The surface this binder covered on its target, a competence protein from Bacillaceae, had two parts: the exposed edge of a β-strand and a neighboring helical face of mixed hydrophobic and polar residues.

Target sequence: MSRILPHYEINERTMALLPSNNISYETIAMETDQTLYIEKTPFEIIKRGCLDNFCSFEGRRESIKYLTGFSRKVPIPISIYRNIFAFPTRALKDWKCGWIFYNHVESIVEDVSRYHQTLVIFKNGNQIKMDVTILELLKQLERTSLIKSLSSGALRS

Starting binder, an 88-residue minibinder: SKPADYPLVITVESVPNDDGTSDVVVTPRVTNKFGNPMIAKFLGTVSSEAELQGIRDYAIAIIEEVLDVDVEDNGDGTYTVTKADDDN

Computed backbone of the complex, before any changes:
Amino acid sequence: MSRILPHYEINERTMALLPSNNISYETIAMETDQTLYIEKTPFEIIKRGCLDNFCSFEGRRESIKYLTGFSRKVPIPISIYRNIFAFPTRALKDWKCGWIFYNHVESIVEDVSRYHQTLVIFKNGNQIKMDVTILELLKQLERTSLIKSLSSGALRS
Amino acid sequence: SKPADYPLVITVESVPNDDGTSDVVVTPRVTNKFGNPMIAKFLGTVSSEAELQGIRDYAIAIIEEVLDVDVEDNGDGTYTVTKADDDN
Repeated sequence: MSRILPHYEINERTMALLPSNNISYETIAMETDQTLYIEKTPFEIIKRGCLDNFCSFEGRRESIKYLTGFSRKVPIPISIYRNIFAFPTRALKDWKCGWIFYNHVESIVEDVSRYHQTLVIFKNGNQIKMDVTILELLKQLERTSLIKSLSSGALRS
Repeated sequence: SKPADYPLVITVESVPNDDGTSDVVVTPRVTNKFGNPMIAKFLGTVSSEAELQGIRDYAIAIIEEVLDVDVEDNGDGTYTVTKADDDN
């Protein structure tokens, strides 16, 4: 770990923002080709990503709640045009909450013979271990899928 | 709403181990209500068909909860999926 960055700009290569309990950095940002260590928390990075894409996190959350009824752990369209959609893995106030970027996910894998091991497999073959259930992650994927479908303007009412 | 006739196939890949167990990958193949495939895989190490069936049953329970559907095992390797929420 040779460099810690003060902030991070979400982009098309961002696959995950994972919380860290390290004294020197708050976030491990996984990109398709590199891993970065960031002083800002995952949620701070998400909020900045929302602002960088011309609408606050809270504005997006309000819109999604209006369209879908989702009020907790709300998946966020950071940029519809750039196809950047992210969902939280836990309650937003939980320091263990990470963010997974929908377009990069290939599969969710659970090892049912070994207690509580769930993996997220990305399209580039990289993977992360998650301390949340496959049920919780699949529900977040389904919710993000709905949000993405609505963003295409297919059906709203 | 009306029940949908979704095809569900559960594929099993199995590799035997030296100790009499098998490592399995159980993959449900089903499309969600938005037209996207479910992207789940369930891994296990099993020593019997009953343990493998336990993994299939768990996968089915996950499918039912995530997609809000009822799954019927037809007994011939096929499954019938209907929407759990009816318009009453």

The binder's third strand paired with the target's edge through backbone hydrogen bonds at I108, E110 and V112. Its first helix lay against the target's V112, L135, L138 and K139, while binder residues N32, F34 and N36 reached the target's E142, S145 and L146. Every structure and every verdict on binding here came from computation, not measurement. Edited positions always belong to the binder, and the residues they touched belong to the target.

The first mutant was Y58E/E65M. Y58 had hydrogen-bonded to E110 and rested on V112, while E65 had lain against L135 and formed a salt bridge with K139. The pair was predicted to weaken affinity greatly. No reliable bound structure emerged, so there were no new contacts to read. A carboxylate at 58 may have been repelled by E110, although the two edits could not be separated.

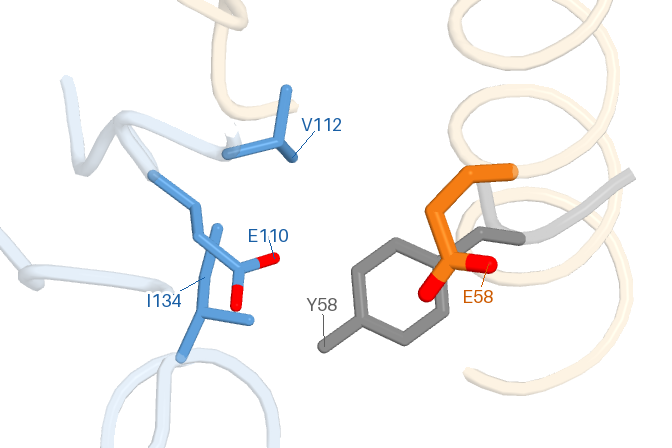
Y58E near the target's E110, V112 and I134, with the old side chain gray, the new one orange and target residues blue. In every panel, a dashed line is a polar contact in that particular model; the text follows the consensus of the predictions, so the two can differ.

In L43A/V66P, the original leucine had covered V109 and D111, and the valine had touched L138 and E142. According to the prediction, this binder was far worse at holding the target. A43 kept only its backbone bonds, P66 had no stable contact, and the binder shifted, losing the bonds from N32 to E142 and from E65 to K139. Proline lacks an amide hydrogen and may have distorted the helix.

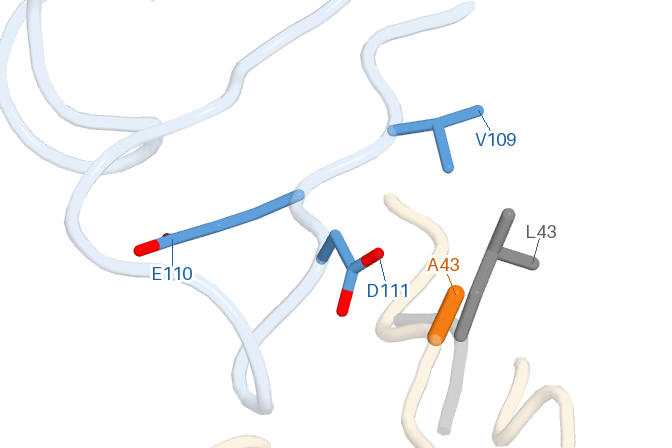
L43A beside the target's V109, E110 and D111.

Next came N32S/F34E/A40P/I62E. N32 had bonded to E142, F34 had covered S145 and L146, A40 had touched L138, and I62 had met L135. The computed call was that binding fell sharply, and the binder could not be placed with confidence. A proline in the pairing strand and a charge facing a leucine were both plausible causes.

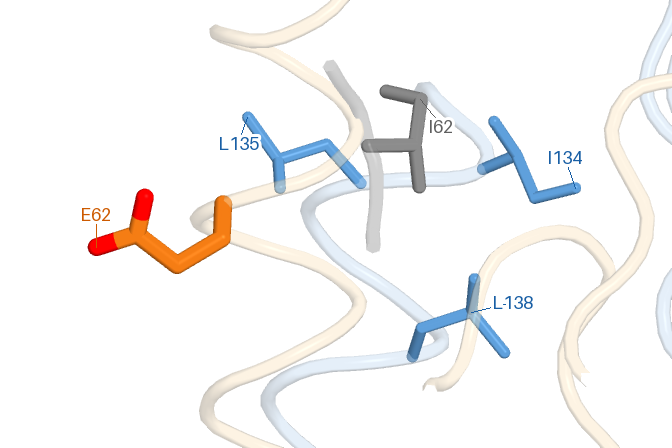
I62E, laid onto the earlier design's pose, with the target's I134, L135 and L138.

A40T/E65G changed the alanine against L138 and the glutamate against L135 and K139. The modelled complex was much less stable, again with no dependable placement. Glycine may have loosened the helix, or threonine's polar, branched side chain may have suited the hydrophobic site poorly.

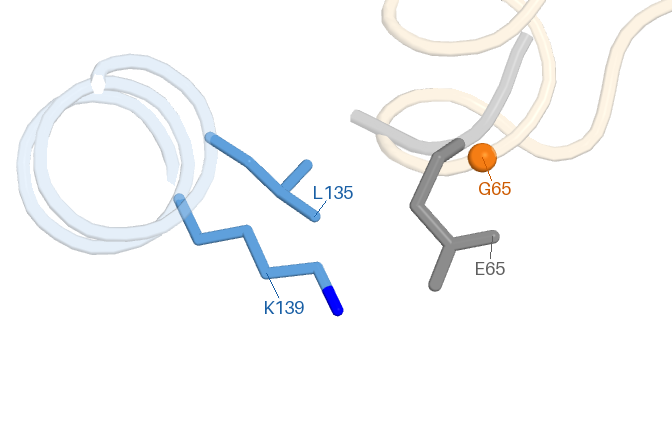
E65G, laid onto the earlier design's pose, with the target's L135 and K139.

N32D/F34D/K41H/L43K altered the partners of E142, S145 and L146, together with two paired strand residues that leaned on V109. The mutant was expected to show about the same affinity as the baseline, still the starting design. Neither aspartate held a lasting contact, but H41 and K43 kept their backbone bonds and their contact with V109. This suggested that strand pairing mattered more than the contacts at 32 and 34.

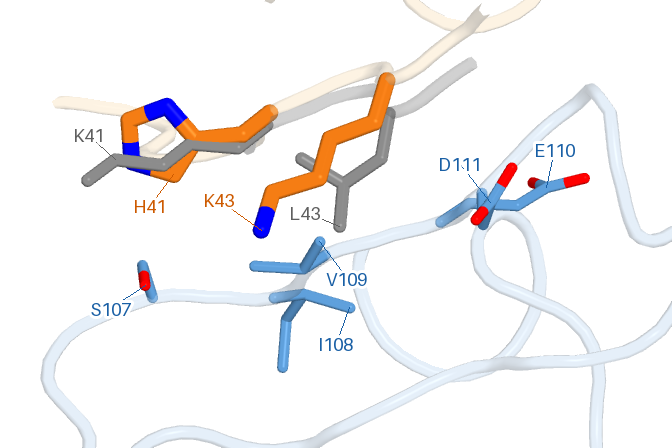
L43K and K41H along the target's S107, I108, V109, E110 and D111.

L43V/E65K replaced the leucine over V109 and D111 and reversed the charge that had paired with K139. The predicted outcome was a gain of affinity, and this mutant became the baseline. V43 retained the leucine's contacts, while K65 touched L135 but gave up the salt bridge. Nearby, I62 left L135, and N36 lay against S145 without its hydrogen bond. The contacts did not explain the gain, though valine's preference for strands may have helped.

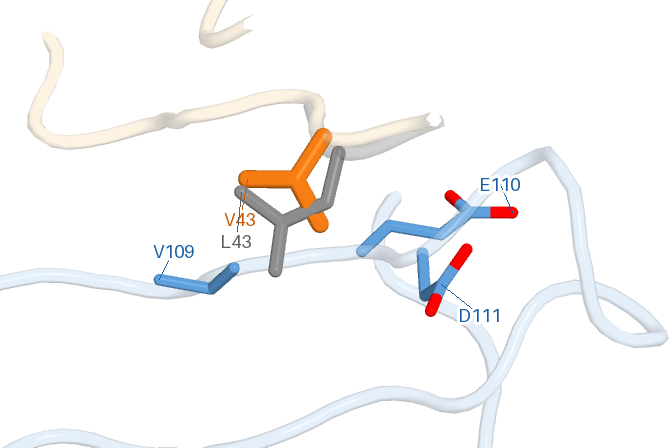
L43V next to the target's V109, E110 and D111.

N32R/G44N followed. N32 now bonded to both E142 and S145, and G44 only grazed D111 and S113. The prediction left affinity essentially as it was. R32 formed a salt bridge with E142 and N44 reached V112, but F34 lost L146 and N36 lost S145. The gains and losses may have cancelled, and the baseline stayed.

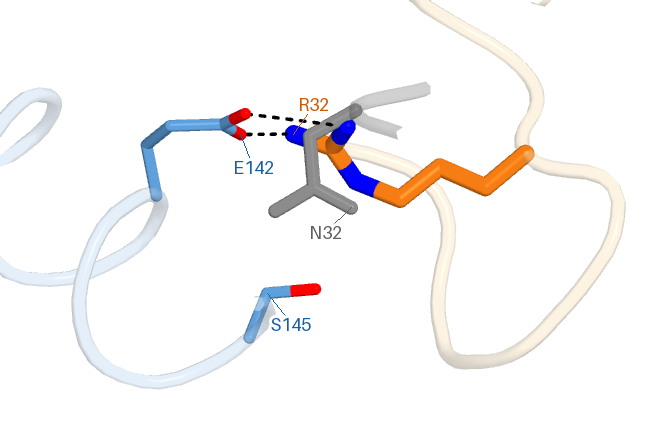
N32R with the target's E142 and S145, the old binder laid onto the new pose.

In N36Q/T45Q/V66M/L67K, N36 had rested on S145, the T45 backbone had bonded to S113, V66 had touched L138 and E142, and L67 had skimmed E142. By the prediction, the binder became worse at holding the target. Q36 bonded to S145, Q45 kept the backbone bond, and M66 spread to L135 and K139, but K67 found no partner and N32 lost E142. The longer methionine may have displaced its neighbors, so wider contact need not have meant a better fit.

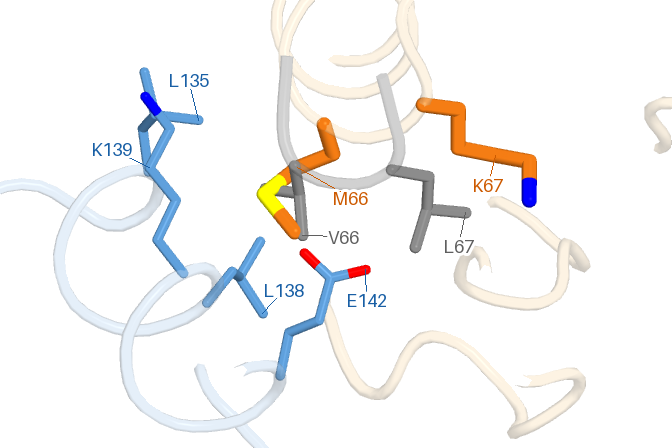
V66M and L67K facing the target's L135, L138, K139 and E142.

F34W/F42P exchanged two phenylalanines, one on L146 and the other on V112 and I134. Computed binding went down steeply. W34 reached E142, L146 and L155, whereas P42 scarcely met E110 and I134. Proline was the likelier culprit, since it removed a hydrophobic side chain and constrained the backbone in the middle of the pairing strand.

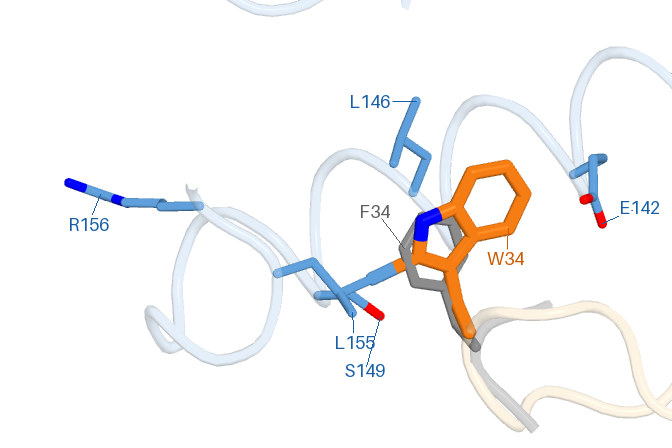
F34W among the target's E142, L146, S149, L155 and R156.

Of the positions in V12T/P28A/N36D/E72T, only N36 had been in steady contact with the target, at S145. The complex was modelled as more stable, and all four edits entered the baseline. D36 hydrogen-bonded to both Y102 and S145, F34 gained S145, M38 gained E142 and V66 gained K139, while I39 lost some packing. A carboxylate accepting bonds from two hydroxyls was an attractive explanation, but the three edits away from the interface could have helped through the fold.

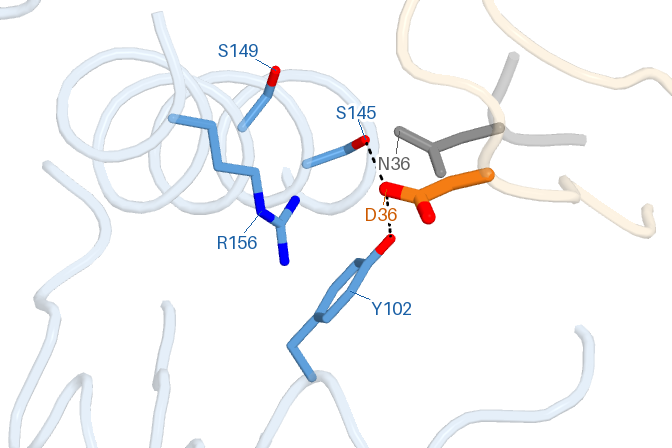
N36D with the target's Y102, S145, S149 and R156.

A40L/K65Q enlarged the residue on L138 and neutralized the one on L135. Expected affinity was on a par with the baseline. L40 extended to I108 and I134, while Q65 only brushed L135 and K139. There appeared to be room for leucine at 40, but the pair brought no net benefit and was not kept.

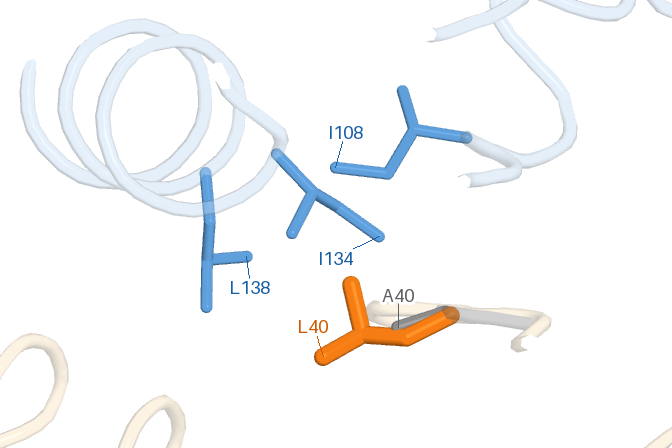
A40L against the target's I108, I134 and L138.

F42L/Y58F trimmed the ring on V112 and I134 and removed the hydroxyl bonded to E110. The predicted result was no real change in affinity. L42 still touched I134 and F58 still touched V112, although A40 lost L138. The tyrosine's hydrogen bond therefore seemed dispensable.

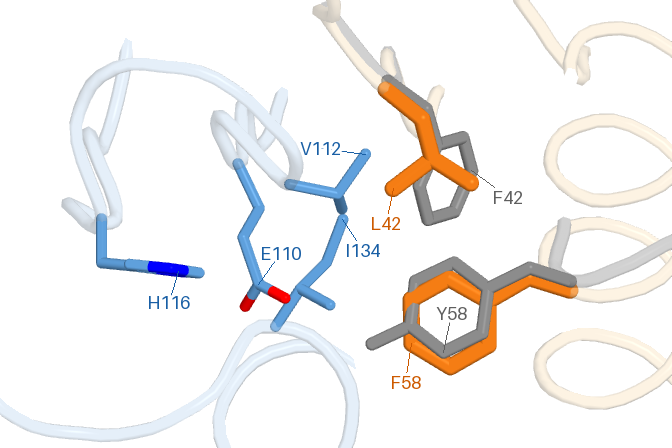
Y58F and F42L near the target's E110, V112, H116 and I134.

K41I/G44V concerned a lysine that lay on V109 and paired with I108 and E110, and a glycine that hardly reached V112 and S113. Modelled affinity stayed about level. I41 reproduced the lysine's contacts, as might be expected where the backbone supplies the bonds. V44 settled on V112 while F42 and I55 lost it, apparently trading one contact for others.

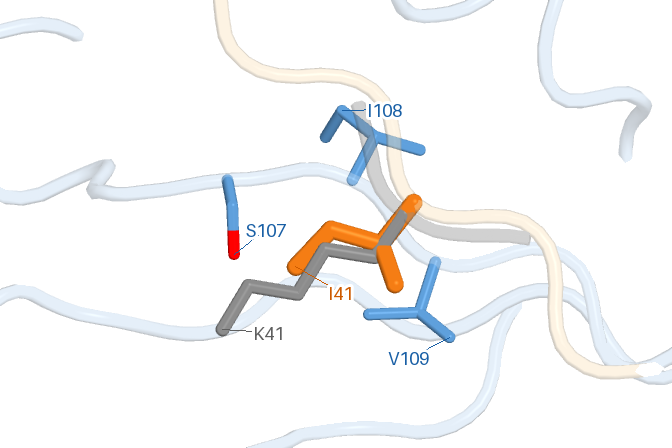
K41I beside the target's S107, I108 and V109.

Then came N32H/D36I/I39Q/V43K. N32 had bonded to E142 and S145, and D36 to Y102 and S145; I39 had touched S107 and paired with I108, and V43 had paired with E110 and V112. The prediction made this binder poorer at holding the target. Q39 added a bond to E106 and K43 touched V109, but H32 bonded only to E142, and I36 could bond to neither hydroxyl. Losing the polar network around S145 was a plausible cost, though no edit was isolated.

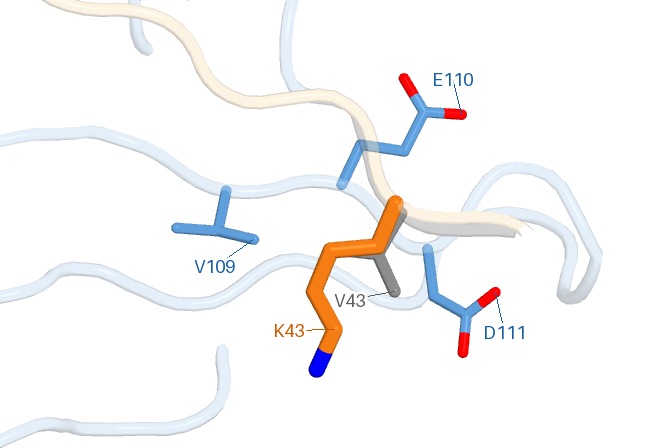
V43K alongside the target's V109, E110 and D111.

In A28P/V43P/S47A/A61E, only V43 had been engaged with the target, through its backbone bonds to E110 and V112. The computed call was a large drop in binding. P43 touched V109, E110 and D111 but lost the bond to E110, and its neighbors K41 and F42 lost packing. Proline cannot donate a backbone hydrogen bond, which probably broke one rung of the shared sheet.

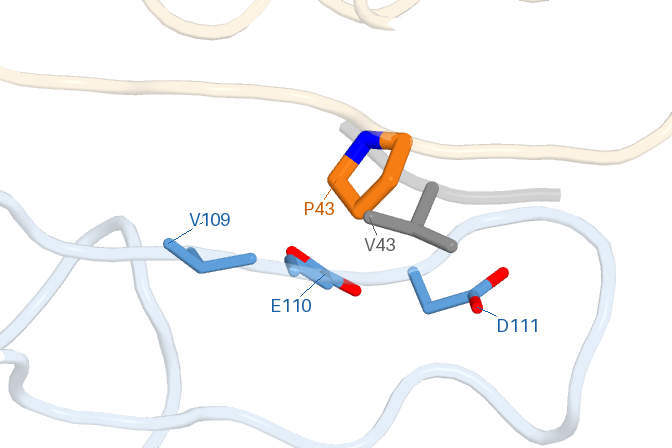
V43P at the target's V109, E110 and D111.

F34Y/K41Q changed the ring now lying across S145, L146 and S149, and the paired lysine on V109. The complex was predicted to be about equally stable. Both residues preserved the old contacts, and Q41 added a hydrogen bond to S107. An exposed bond like this may gain little, because water can satisfy the same groups.

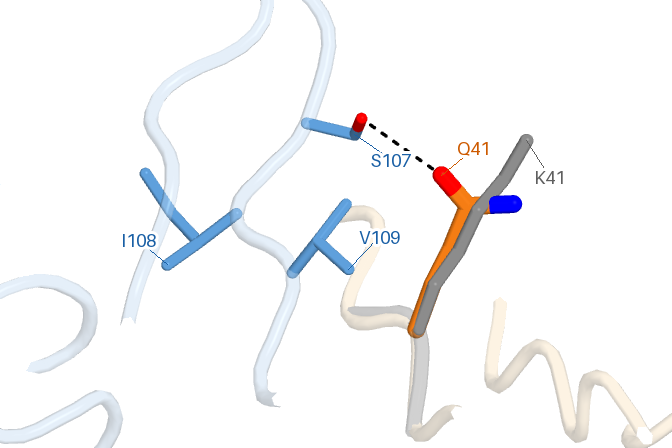
K41Q with the target's S107, I108 and V109.

F42L/G44R/Y58Q/I62V altered three residues around V112, among them the partners of I134 and E110, plus the isoleucine that was again touching L135. Expected affinity roughly matched the baseline. L42, Q58 and V62 made only marginal contact, while R44 formed a salt bridge with E110, bonded to its backbone and lay on V112. The arginine may have compensated for the lost packing.

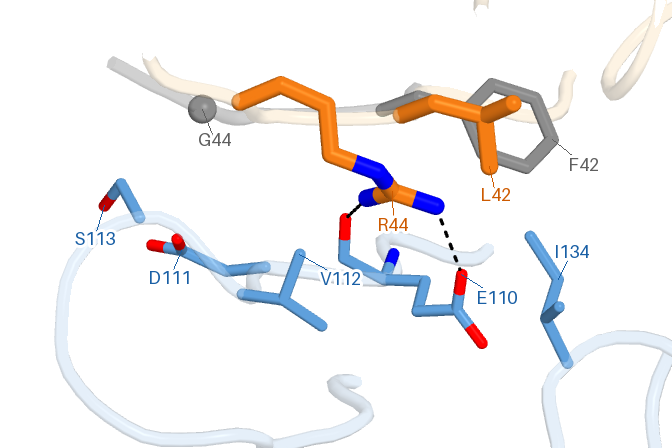
G44R and F42L near the target's E110, D111, V112, S113 and I134.

N32H/F34Q/A40L/V43I changed the asparagine bonded to E142 and S145, the ring across S145, L146 and S149, the alanine on L138 and the paired valine. The predicted outcome was a loss of affinity. L40 added I134 and I43 added V109, but Q34 touched only A154, and both H32 and the unedited D36 lacked their bonds to S145. Disruption around S145 again seemed a possible cause, although an earlier baseline had tolerated aspartates at 32 and 34.

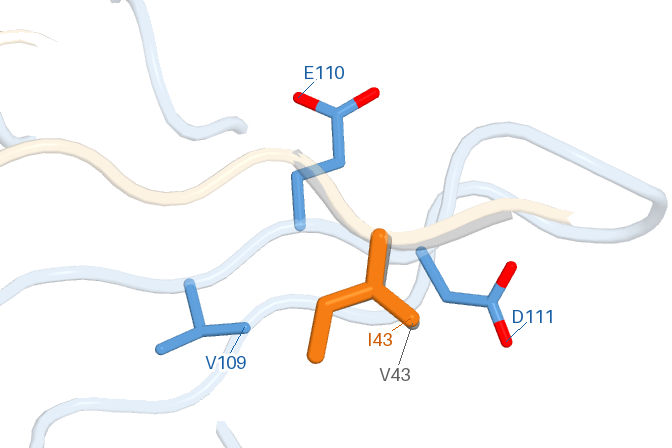
V43I next to the target's V109, E110 and D111.

The best design overall thus carried V12T/P28A/N36D/L43V/E65K/E72T. It was predicted to bind far better than the starting design, with a confidently modelled interface.

Final binder: SKPADYPLVITTESVPNDDGTSDVVVTARVTNKFGDPMIAKFVGTVSSEAELQGIRDYAIAIIEKVLDVDVTDNGDGTYTVTKADDDN

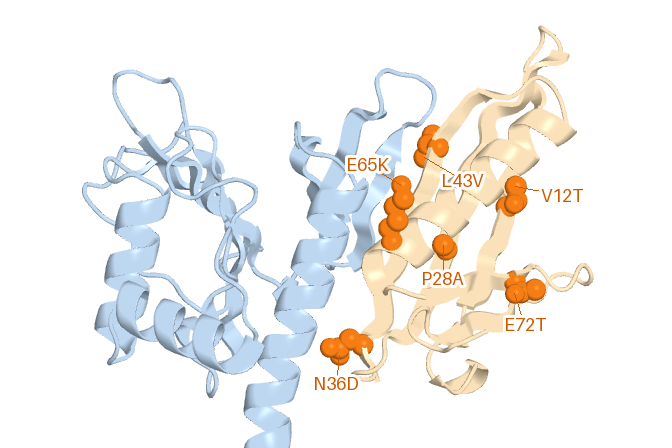
The whole final complex, with the target pale blue, the binder pale orange and the side chains that differ from the start as orange spheres.

Above all, the predictions favored an unbroken binder strand, with positions 39, 41 and 43 pairing to the target's I108, E110 and V112, and the backbone at 45 bonding to S113. Position 41 accepted varied side chains, and the best design had valine at 43. Around the strand, the favored design placed nonpolar side chains at 40, 42, 55, 62 and 66, and a tyrosine at 58, over the target's V112, I134, L135 and L138. Several of these could change size without a net penalty, and position 65 needed no salt bridge to K139. At the other end, the predictions favored short polar residues, N32 and D36, bonding to the target's Y102, E142 and S145, with an aromatic ring at 34 over L146.

The clearest thing to avoid was proline in the pairing strand or the contacting helix, since every such mutant was predicted to bind far worse. Glutamate at 58 or 62, glycine or methionine at 65, threonine at 40, alanine at 43 and the loss of the bonds to S145 from both 32 and 36 also accompanied predicted losses, though always alongside other edits.